# Side-chain edits in a minibinder against a PH domain-containing protein

The target was a PH domain-containing protein from Actinomycetes.

Target sequence: MIDFNTTFTKMGDMGHGEANTLLDGLLLDGETVHAAFTGTRGWVAFTDRRVIIVTAQGITGKKKDYTTLPYSGIRAASVDTTNGFDADANMELRIGDLGFSGLVGTATPCKIRLEFVPGVDVRDLERFVVDRIL

Starting minibinder sequence: GKKEKEEANKIILEIIDYLIDENEKFMDEMFARAKRLKKIDGKRAKKMQDLLKEYNNKFVKTIIKMWDLLQ

Predicted complex (target, then binder):
Amino acid sequence: MIDFNTTFTKMGDMGHGEANTLLDGLLLDGETVHAAFTGTRGWVAFTDRRVIIVTAQGITGKKKDYTTLPYSGIRAASVDTTNGFDADANMELRIGDLGFSGLVGTATPCKIRLEFVPGVDVRDLERFVVDRIL
Amino acid sequence: GKKEKEEANKIILEIIDYLIDENEKFMDEMFARAKRLKKIDGKRAKKMQDLLKEYNNKFVKTIIKMWDLLQ
């Protein structure tokens, strides 16, 4: 099980060619990548069907873990920006119930935070995600 | 042997973690300086920001190759 309280820092744009290579064999027929981002601890791809999260070293000790997050599993998407002209923005995806949500009544926050380097078009990404979670 | 393989992986992980942690601090400092430059010279500030973004992307690609050294 992926750790859903993860922050990916210093995320930069990944070219579509690189994204298609990374996801070769993982994309469904007709599935297209809208945007993909790379960081030191993993990659995140936003497709027309889902968010694909790839970690360089998984919770189980595997070299790479691949996790699918369907847009229907996203309860909220928020973007934190400090101004209208700077592209210094971050995105947070809040996820539905985890398997441990009922255990001992503990409420564990279920979110994935993406902190982008300046210059990434987070507004385009926000529009794309909002369109798919409404 | 098994002990040597596990020790090698441990050293590689230590290198990776150290480089990642230091790069996060470094990039924060450099982007902050680019933001200060923007108040004075927006044209060169944008160029610097683009170069810092390129630097970070190359660093990330190098780290990804280092992850592949684990066995």
């Amino acid at each position: 099980m992926i750790d859903f309280n993860t922050t990916f820092t210093k995320m930069g744009d990944m070219g579509h060619g690189e994204a298609n290579t990374l996801l070769d064999g993982l994309l469904l027929d007709g599935e297209t990548v809208h945007a993909a981002f790379t960081g030191t601890r993993g990659w995140v791809a936003f497709t027309d069907r889902r968010v694909i999260i790839v970690t360089a070293q998984g919770i189980t000790g595997k070299k790479k873990d691949y996790t699918t997050l369907p847009y229907s599993g996203i309860r909220a998407a928020s973007v934190d920006t400090t101004n209208g002209f700077d592209a210094d923005a971050n995105m947070e995806l809040r996820i539905g119930d985890l398997g441990f949500s009922g255990l001992v009544g503990t409420a564990t926050p279920c979110k994935i935070r993406l902190e982008f380097v300046p210059g990434v078009d987070v507004r385009d990404l926000e529009r794309f995600v909002v369109d798919r979670i409404l | 042997g098994k002990k040597e393989k596990e020790e090698a992986n441990k050293i590689i992980l230590e290198i990776i973690d150290y480089l990642i942690d230091e790069n996060e601090k470094f990039m924060d400092e450099m982007f902050a300086r680019a933001k200060r430059l923007k108040k004075i010279d927006g044209k060169r500030a944008k160029k610097m920001q683009d170069l810092l973004k390129e630097y970070n992307n190359k660093f990330v690609k190098t780290i990804i190759k280092m992850w592949d050294l684990l066995q």

All structures, and all verdicts on whether an edit strengthened, weakened or maintained binding, were computed rather than measured.

## 1. M27N and F31M

The first variant combined M27N and F31M in helix 1 and was predicted to bind far worse than the start. The binder's M27 had rested against target K10, and its F31 against target V117 and P118. With both replaced, the binder could not be placed reliably. Lost hydrophobic contact was a plausible cause, though neither edit could be blamed individually. The start remained the working design.

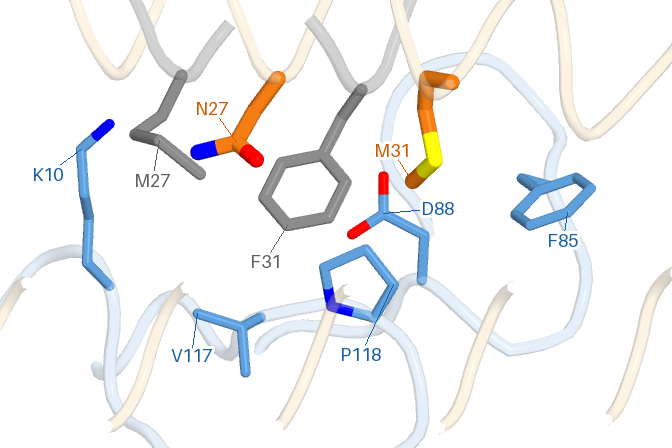
M27N and F31M near target K10, F85, D88, V117 and P118, with old side chains in gray, new ones in orange and target residues in blue. Each close-up shows one of several predicted models, with close polar atoms joined by dashes; the description keeps to bonds found in a majority of the models.

## 2. I63N

I63N, in helix 2, was expected to hurt binding and was not kept. Isoleucine had lain against target T40, whereas the asparagine variant had no dependable binding arrangement. Threonine carries a methyl group as well as a hydroxyl, and a branched hydrocarbon probably covered it better than a polar amide could.

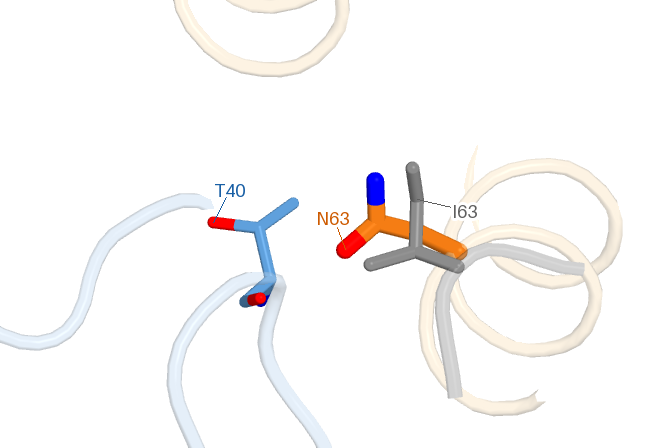
The binder's I63N edit beside target T40.

## 3. D28Y

With D28Y in helix 1, the modelled interface deteriorated sharply, and the edit was dropped. Aspartate had formed a salt bridge with target K10. The variant's position on the target was uncertain, but a bulky, neutral tyrosine cannot replace that charge pairing, which may explain the loss.

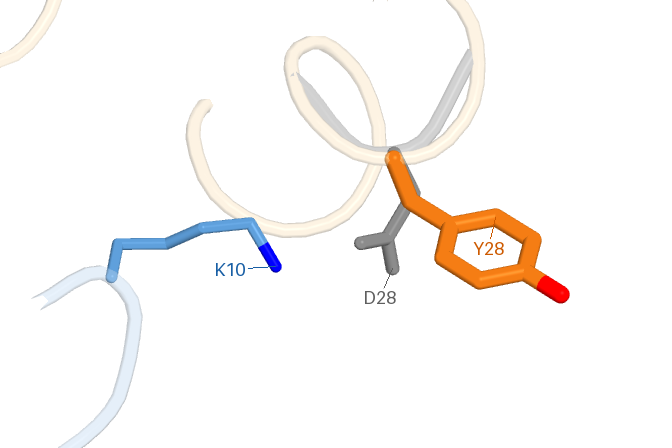
D28Y beside target K10, with the variant laid onto the earlier design's pose.

## 4. I63R

I63R made the binder far less likely to bind, by the model, so isoleucine stayed. No trustworthy complex emerged to show what became of this helix 2 position's contact with target T40. Arginine is long, charged and costly to remove from water. Together with the asparagine result, this suggested a preference for a nonpolar side chain.

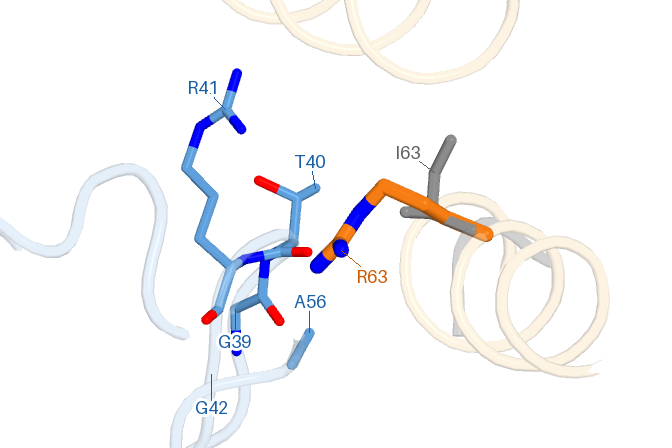
I63R overlaid on the earlier design's pose, near target G39, T40, R41, G42 and A56.

## 5. N56Y

The N56Y variant was predicted to bind better and became the working design. In helix 2, asparagine had made a hydrogen bond to the backbone of target K10; tyrosine instead lay against both K10 and V117. Its broad ring probably helped by spanning the hydrocarbon portions of two target loops.

Elsewhere, binder D21 gained a salt bridge with target R41, and binder E24 shifted its packing from target T9 to K10. Binder K53 exchanged a salt bridge with target D13 for a hydrogen bond to the backbone of target P118.

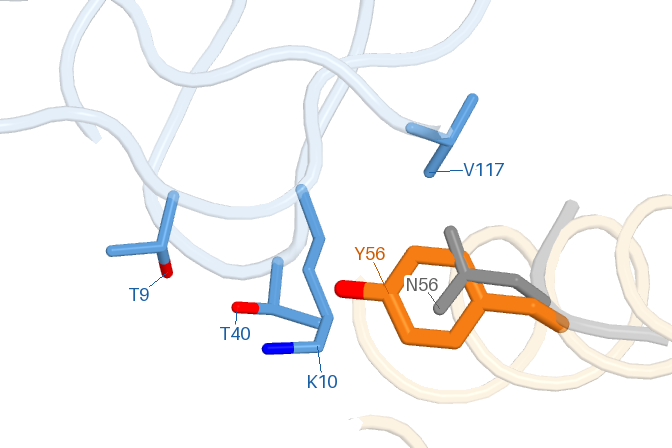
N56Y among target T9, K10, T40 and V117.

## 6. F31M and W67S

Together, F31M and W67S were expected to hurt binding badly, and both were discarded. In helix 1, F31 had covered target V117 and P118. In helix 2, W67 had touched target A56 and hydrogen-bonded to the backbone of target T40. Removing aromatic rings from both ends of the interface may have left too little to hold the binder in place, but without a reliable structure or either edit alone, their shares were unknown.

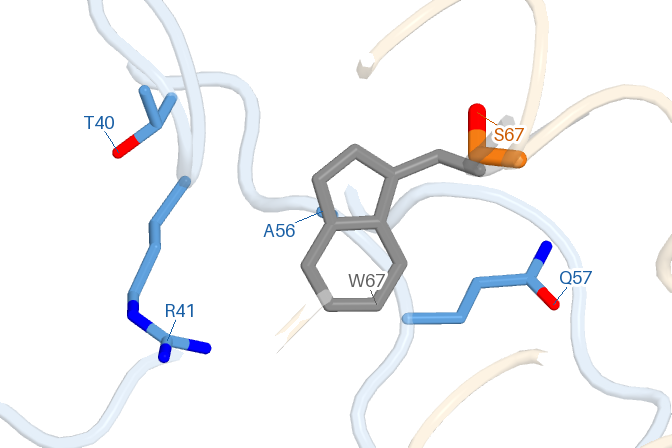
W67S near target T40, R41, A56 and Q57, superimposed on the earlier design's pose.

## 7. L13V and E24L

The modelled interface deteriorated with L13V and E24L, both in helix 1, and the working design stood. Binder L13 had only grazed target Q57, while valine met target I59. Leucine at 24 still leaned on target K10, but lacked glutamate's salt bridge to it and hydrogen bond to target T9.

Those polar losses were a plausible cause, although L13V could have contributed. New links from binder Y56 to the target K10 backbone and from binder K61 to target E18 did not compensate.

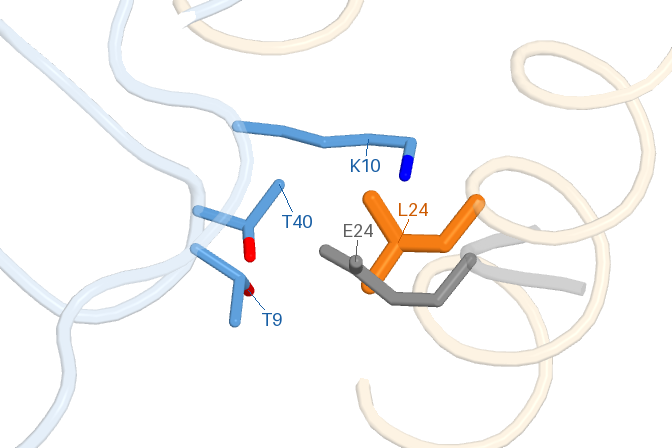
E24L alongside target T9, K10 and T40.

## 8. I20H

I20H, in helix 1, was predicted to bind worse and was set aside. Isoleucine had nestled against target T40 and R41; histidine hydrogen-bonded to both and kept the packing against R41. Binder Y56 and K61 gained the same links as in the previous variant, but binder D21 lost its salt bridge to target R41. Hydrogen bonds at an interface replace bonds to water, so the new ones may not have repaid the lost packing and charge pairing.

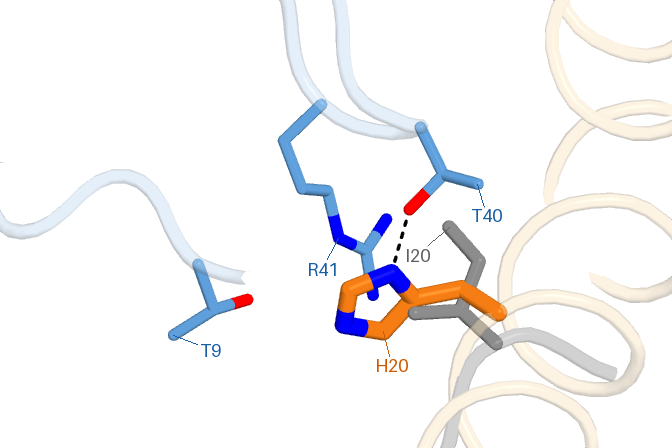
I20H next to target T9, T40 and R41.

## 9. F59G

F59G left the design much less likely to bind, by the model, and was rejected. The phenylalanine had pressed against target T40, and without it the binder found no convincing placement. Glycine both removes the side chain and favors a flexible backbone, so it may have cost contact area while also loosening helix 2.

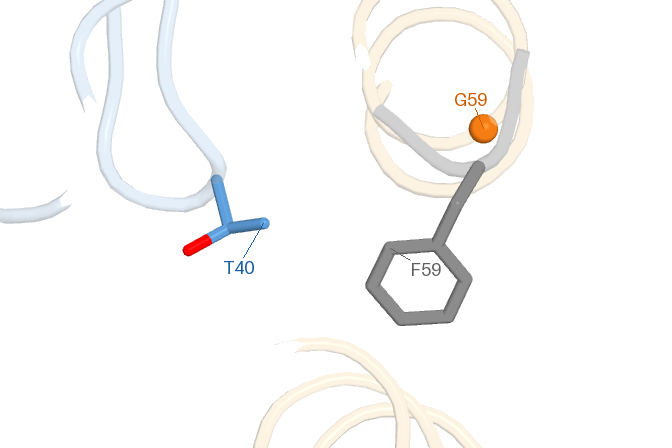
The F59G edit beside target T40.

## 10. F31Y

F31Y, in helix 1, was expected to hurt, so phenylalanine was retained. The original ring had reached target V117 and P118, but tyrosine reached only P118. Binder K53 also lost contact with target V117, while binder K38 gained one with target F85. The added hydroxyl apparently disturbed the fit on this nonpolar patch.

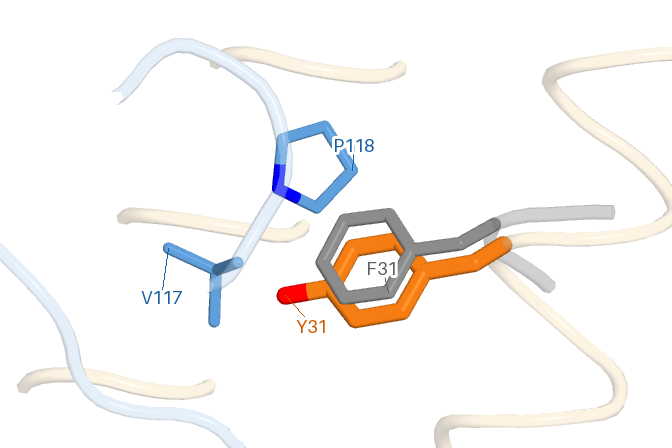
F31Y with target V117 and P118.

## 11. K38R and W67G

A variant carrying K38R and W67G was predicted to bind far worse and went no further. In helix 1, K38 had paired with target D86; in helix 2, W67 had engaged target A56 and the T40 backbone. The new complex was too uncertain to interpret. Arginine preserves a positive charge whereas glycine removes the entire indole, making W67G the likelier cause on chemical grounds, though it was not tested alone.

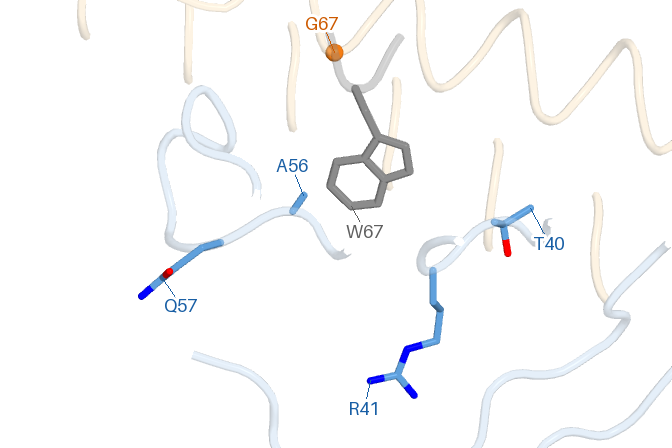
W67G near target T40, R41, A56 and Q57.

## 12. I64W

With I64W in helix 2, the modelled interface improved greatly, and the edit joined N56Y in the working design. Isoleucine had only brushed target T38 and G39. Tryptophan hydrogen-bonded to the G39 backbone and spread across target R41, G42, W43, A56 and K64.

The indole seemed to fill an underused part of the site, offering both a wide surface and a hydrogen-bond donor. Binder Y56 also gained contact with target T40, while binder K53 lost its bond to the target P118 backbone.

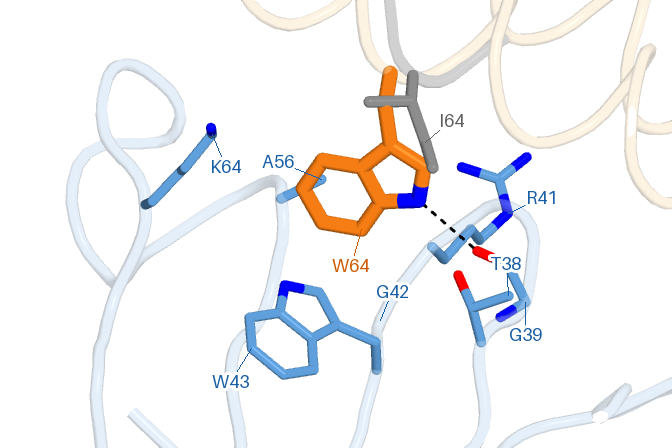
I64W among target T38, G39, R41, G42, W43, A56 and K64.

## 13. D17Y and I63H

Pairing D17Y in helix 1 with I63H in helix 2 was expected to hurt severely, and neither was adopted. D17 had formed a salt bridge with target R41, but tyrosine found no lasting partner. Histidine stayed against target T40 and added a hydrogen bond to its backbone.

Target R41 also lost its contacts with binder I20 and D21, pairing with binder E24 instead, and binder Y56 parted from target T40. Disruption around this loop probably mattered, and either edit could have contributed.

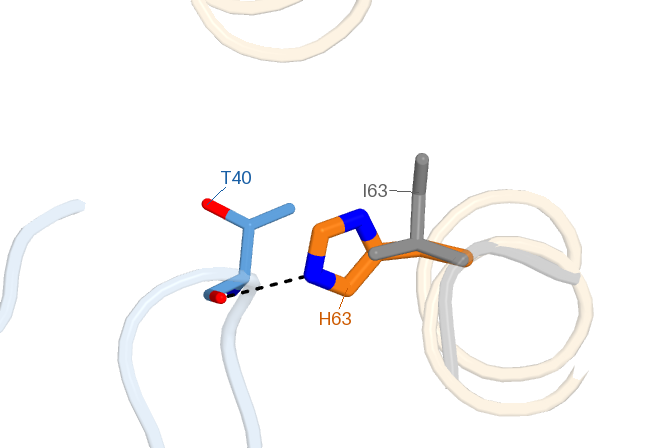
The I63H edit next to target T40.

## 14. K53V

K53V, in helix 2, left predicted binding essentially unchanged, and the working design kept its lysine. Both side chains touched target V117, suggesting that the charge was dispensable here. Binder E24 gained a salt bridge with target K10, while binder F31 lost contact with target V117 and binder K38 lost its bridge to target D86.

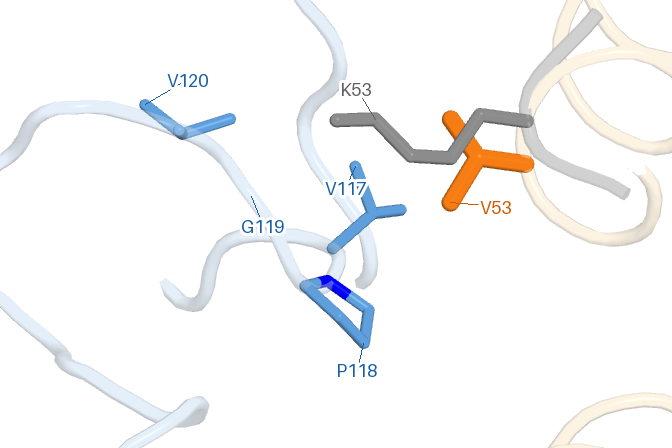
K53V near target V117, P118, G119 and V120.

## 15. F31W and W67R

After F31W and W67R, the binder was less likely to bind, by the model, so neither was carried forward. Tryptophan at 31 kept target V117 and P118 and added K10. Arginine at 67 preserved the bond to the target T40 backbone, but gave up target A56 and Q57 and brought positive charge close to target R41.

Binder D21, E24 and M27 lost interactions with target R41, T9 and K10, respectively, although binder K53 paired with target D13. Repulsion at 67 or crowding at 31 could have been responsible.

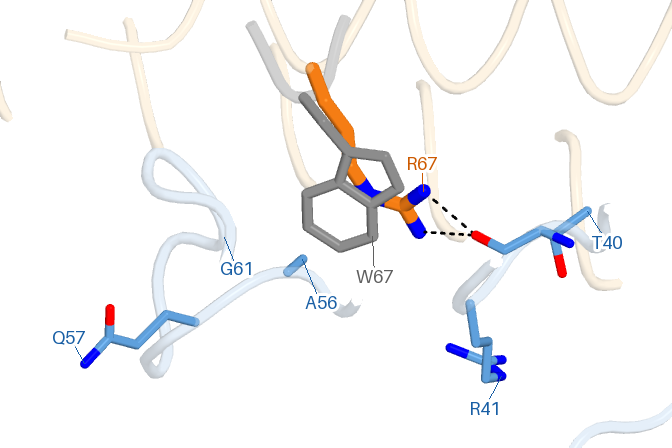
W67R with target T40, R41, A56, Q57 and G61.

## 16. K53V and N57L

The combination of K53V and N57L, both in helix 2, was predicted to bind better and became the working design. Valine maintained the contact with target V117. N57 had scarcely reached target D13, whereas leucine settled against target G12, where the absence of a side chain leaves the strand accessible. Target K10 also gained a salt bridge from binder E24 and contact with binder F31.

Because K53V alone had been neutral, the gain probably came from N57L, by itself or in cooperation with the valine.

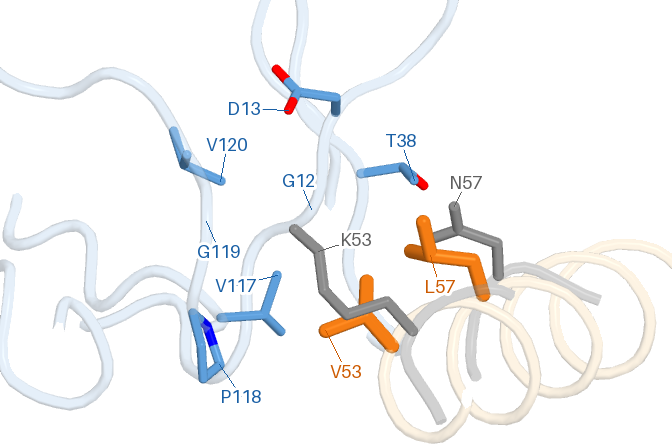
K53V and N57L near target G12, D13, T38 and V117 through V120.

## The resulting design

The best design overall carried K53V, N56Y, N57L and I64W, and was predicted to bind far better than the start, with a confidently modelled interface.

Final sequence: GKKEKEEANKIILEIIDYLIDENEKFMDEMFARAKRLKKIDGKRAKKMQDLLVEYYLKFVKTIWKMWDLLQ

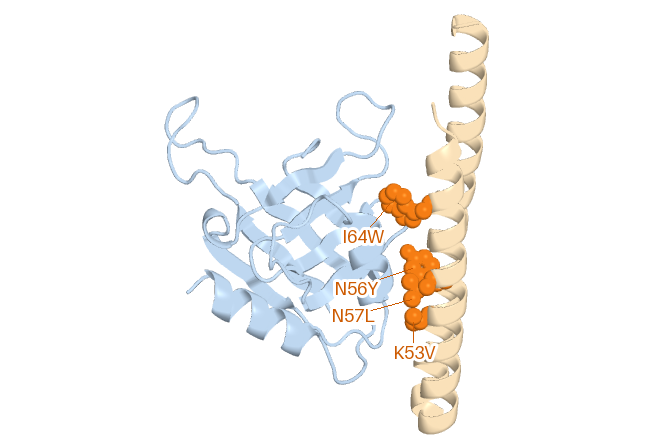
The whole final complex, with the target in pale blue, the binder in pale orange and side chains that differ from the start as orange spheres.

## What the predictions favored

The predictions favored a hydrophobic, aromatic face on binder helix 2. W64 gave the largest gain, combining broad packing with a hydrogen bond to the target G39 backbone. Binder F59, V60, I63 and W67, with I20 from helix 1, surrounded target T38 to R41. Further along, binder Y56 spanned target K10 and V117, L57 covered target G12, and F31 met target P118. Binder position 53 accepted lysine or valine.

On helix 1, the favored design faced the target's positive charges with acids: binder D17 and D21 at target R41, and binder E24 and D28 at target K10.

The predictions argued against polar or charged replacements at binder positions 20 and 63, tyrosine at 28 or 31, and glycine at 59. Less directly, paired edits cautioned against giving up binder D17, E24, M27 or W67, or placing positive charge beside target R41. Added hydrogen bonds were not enough on their own; the favored variants extended nonpolar contact while keeping the acidic partners of target K10 and R41.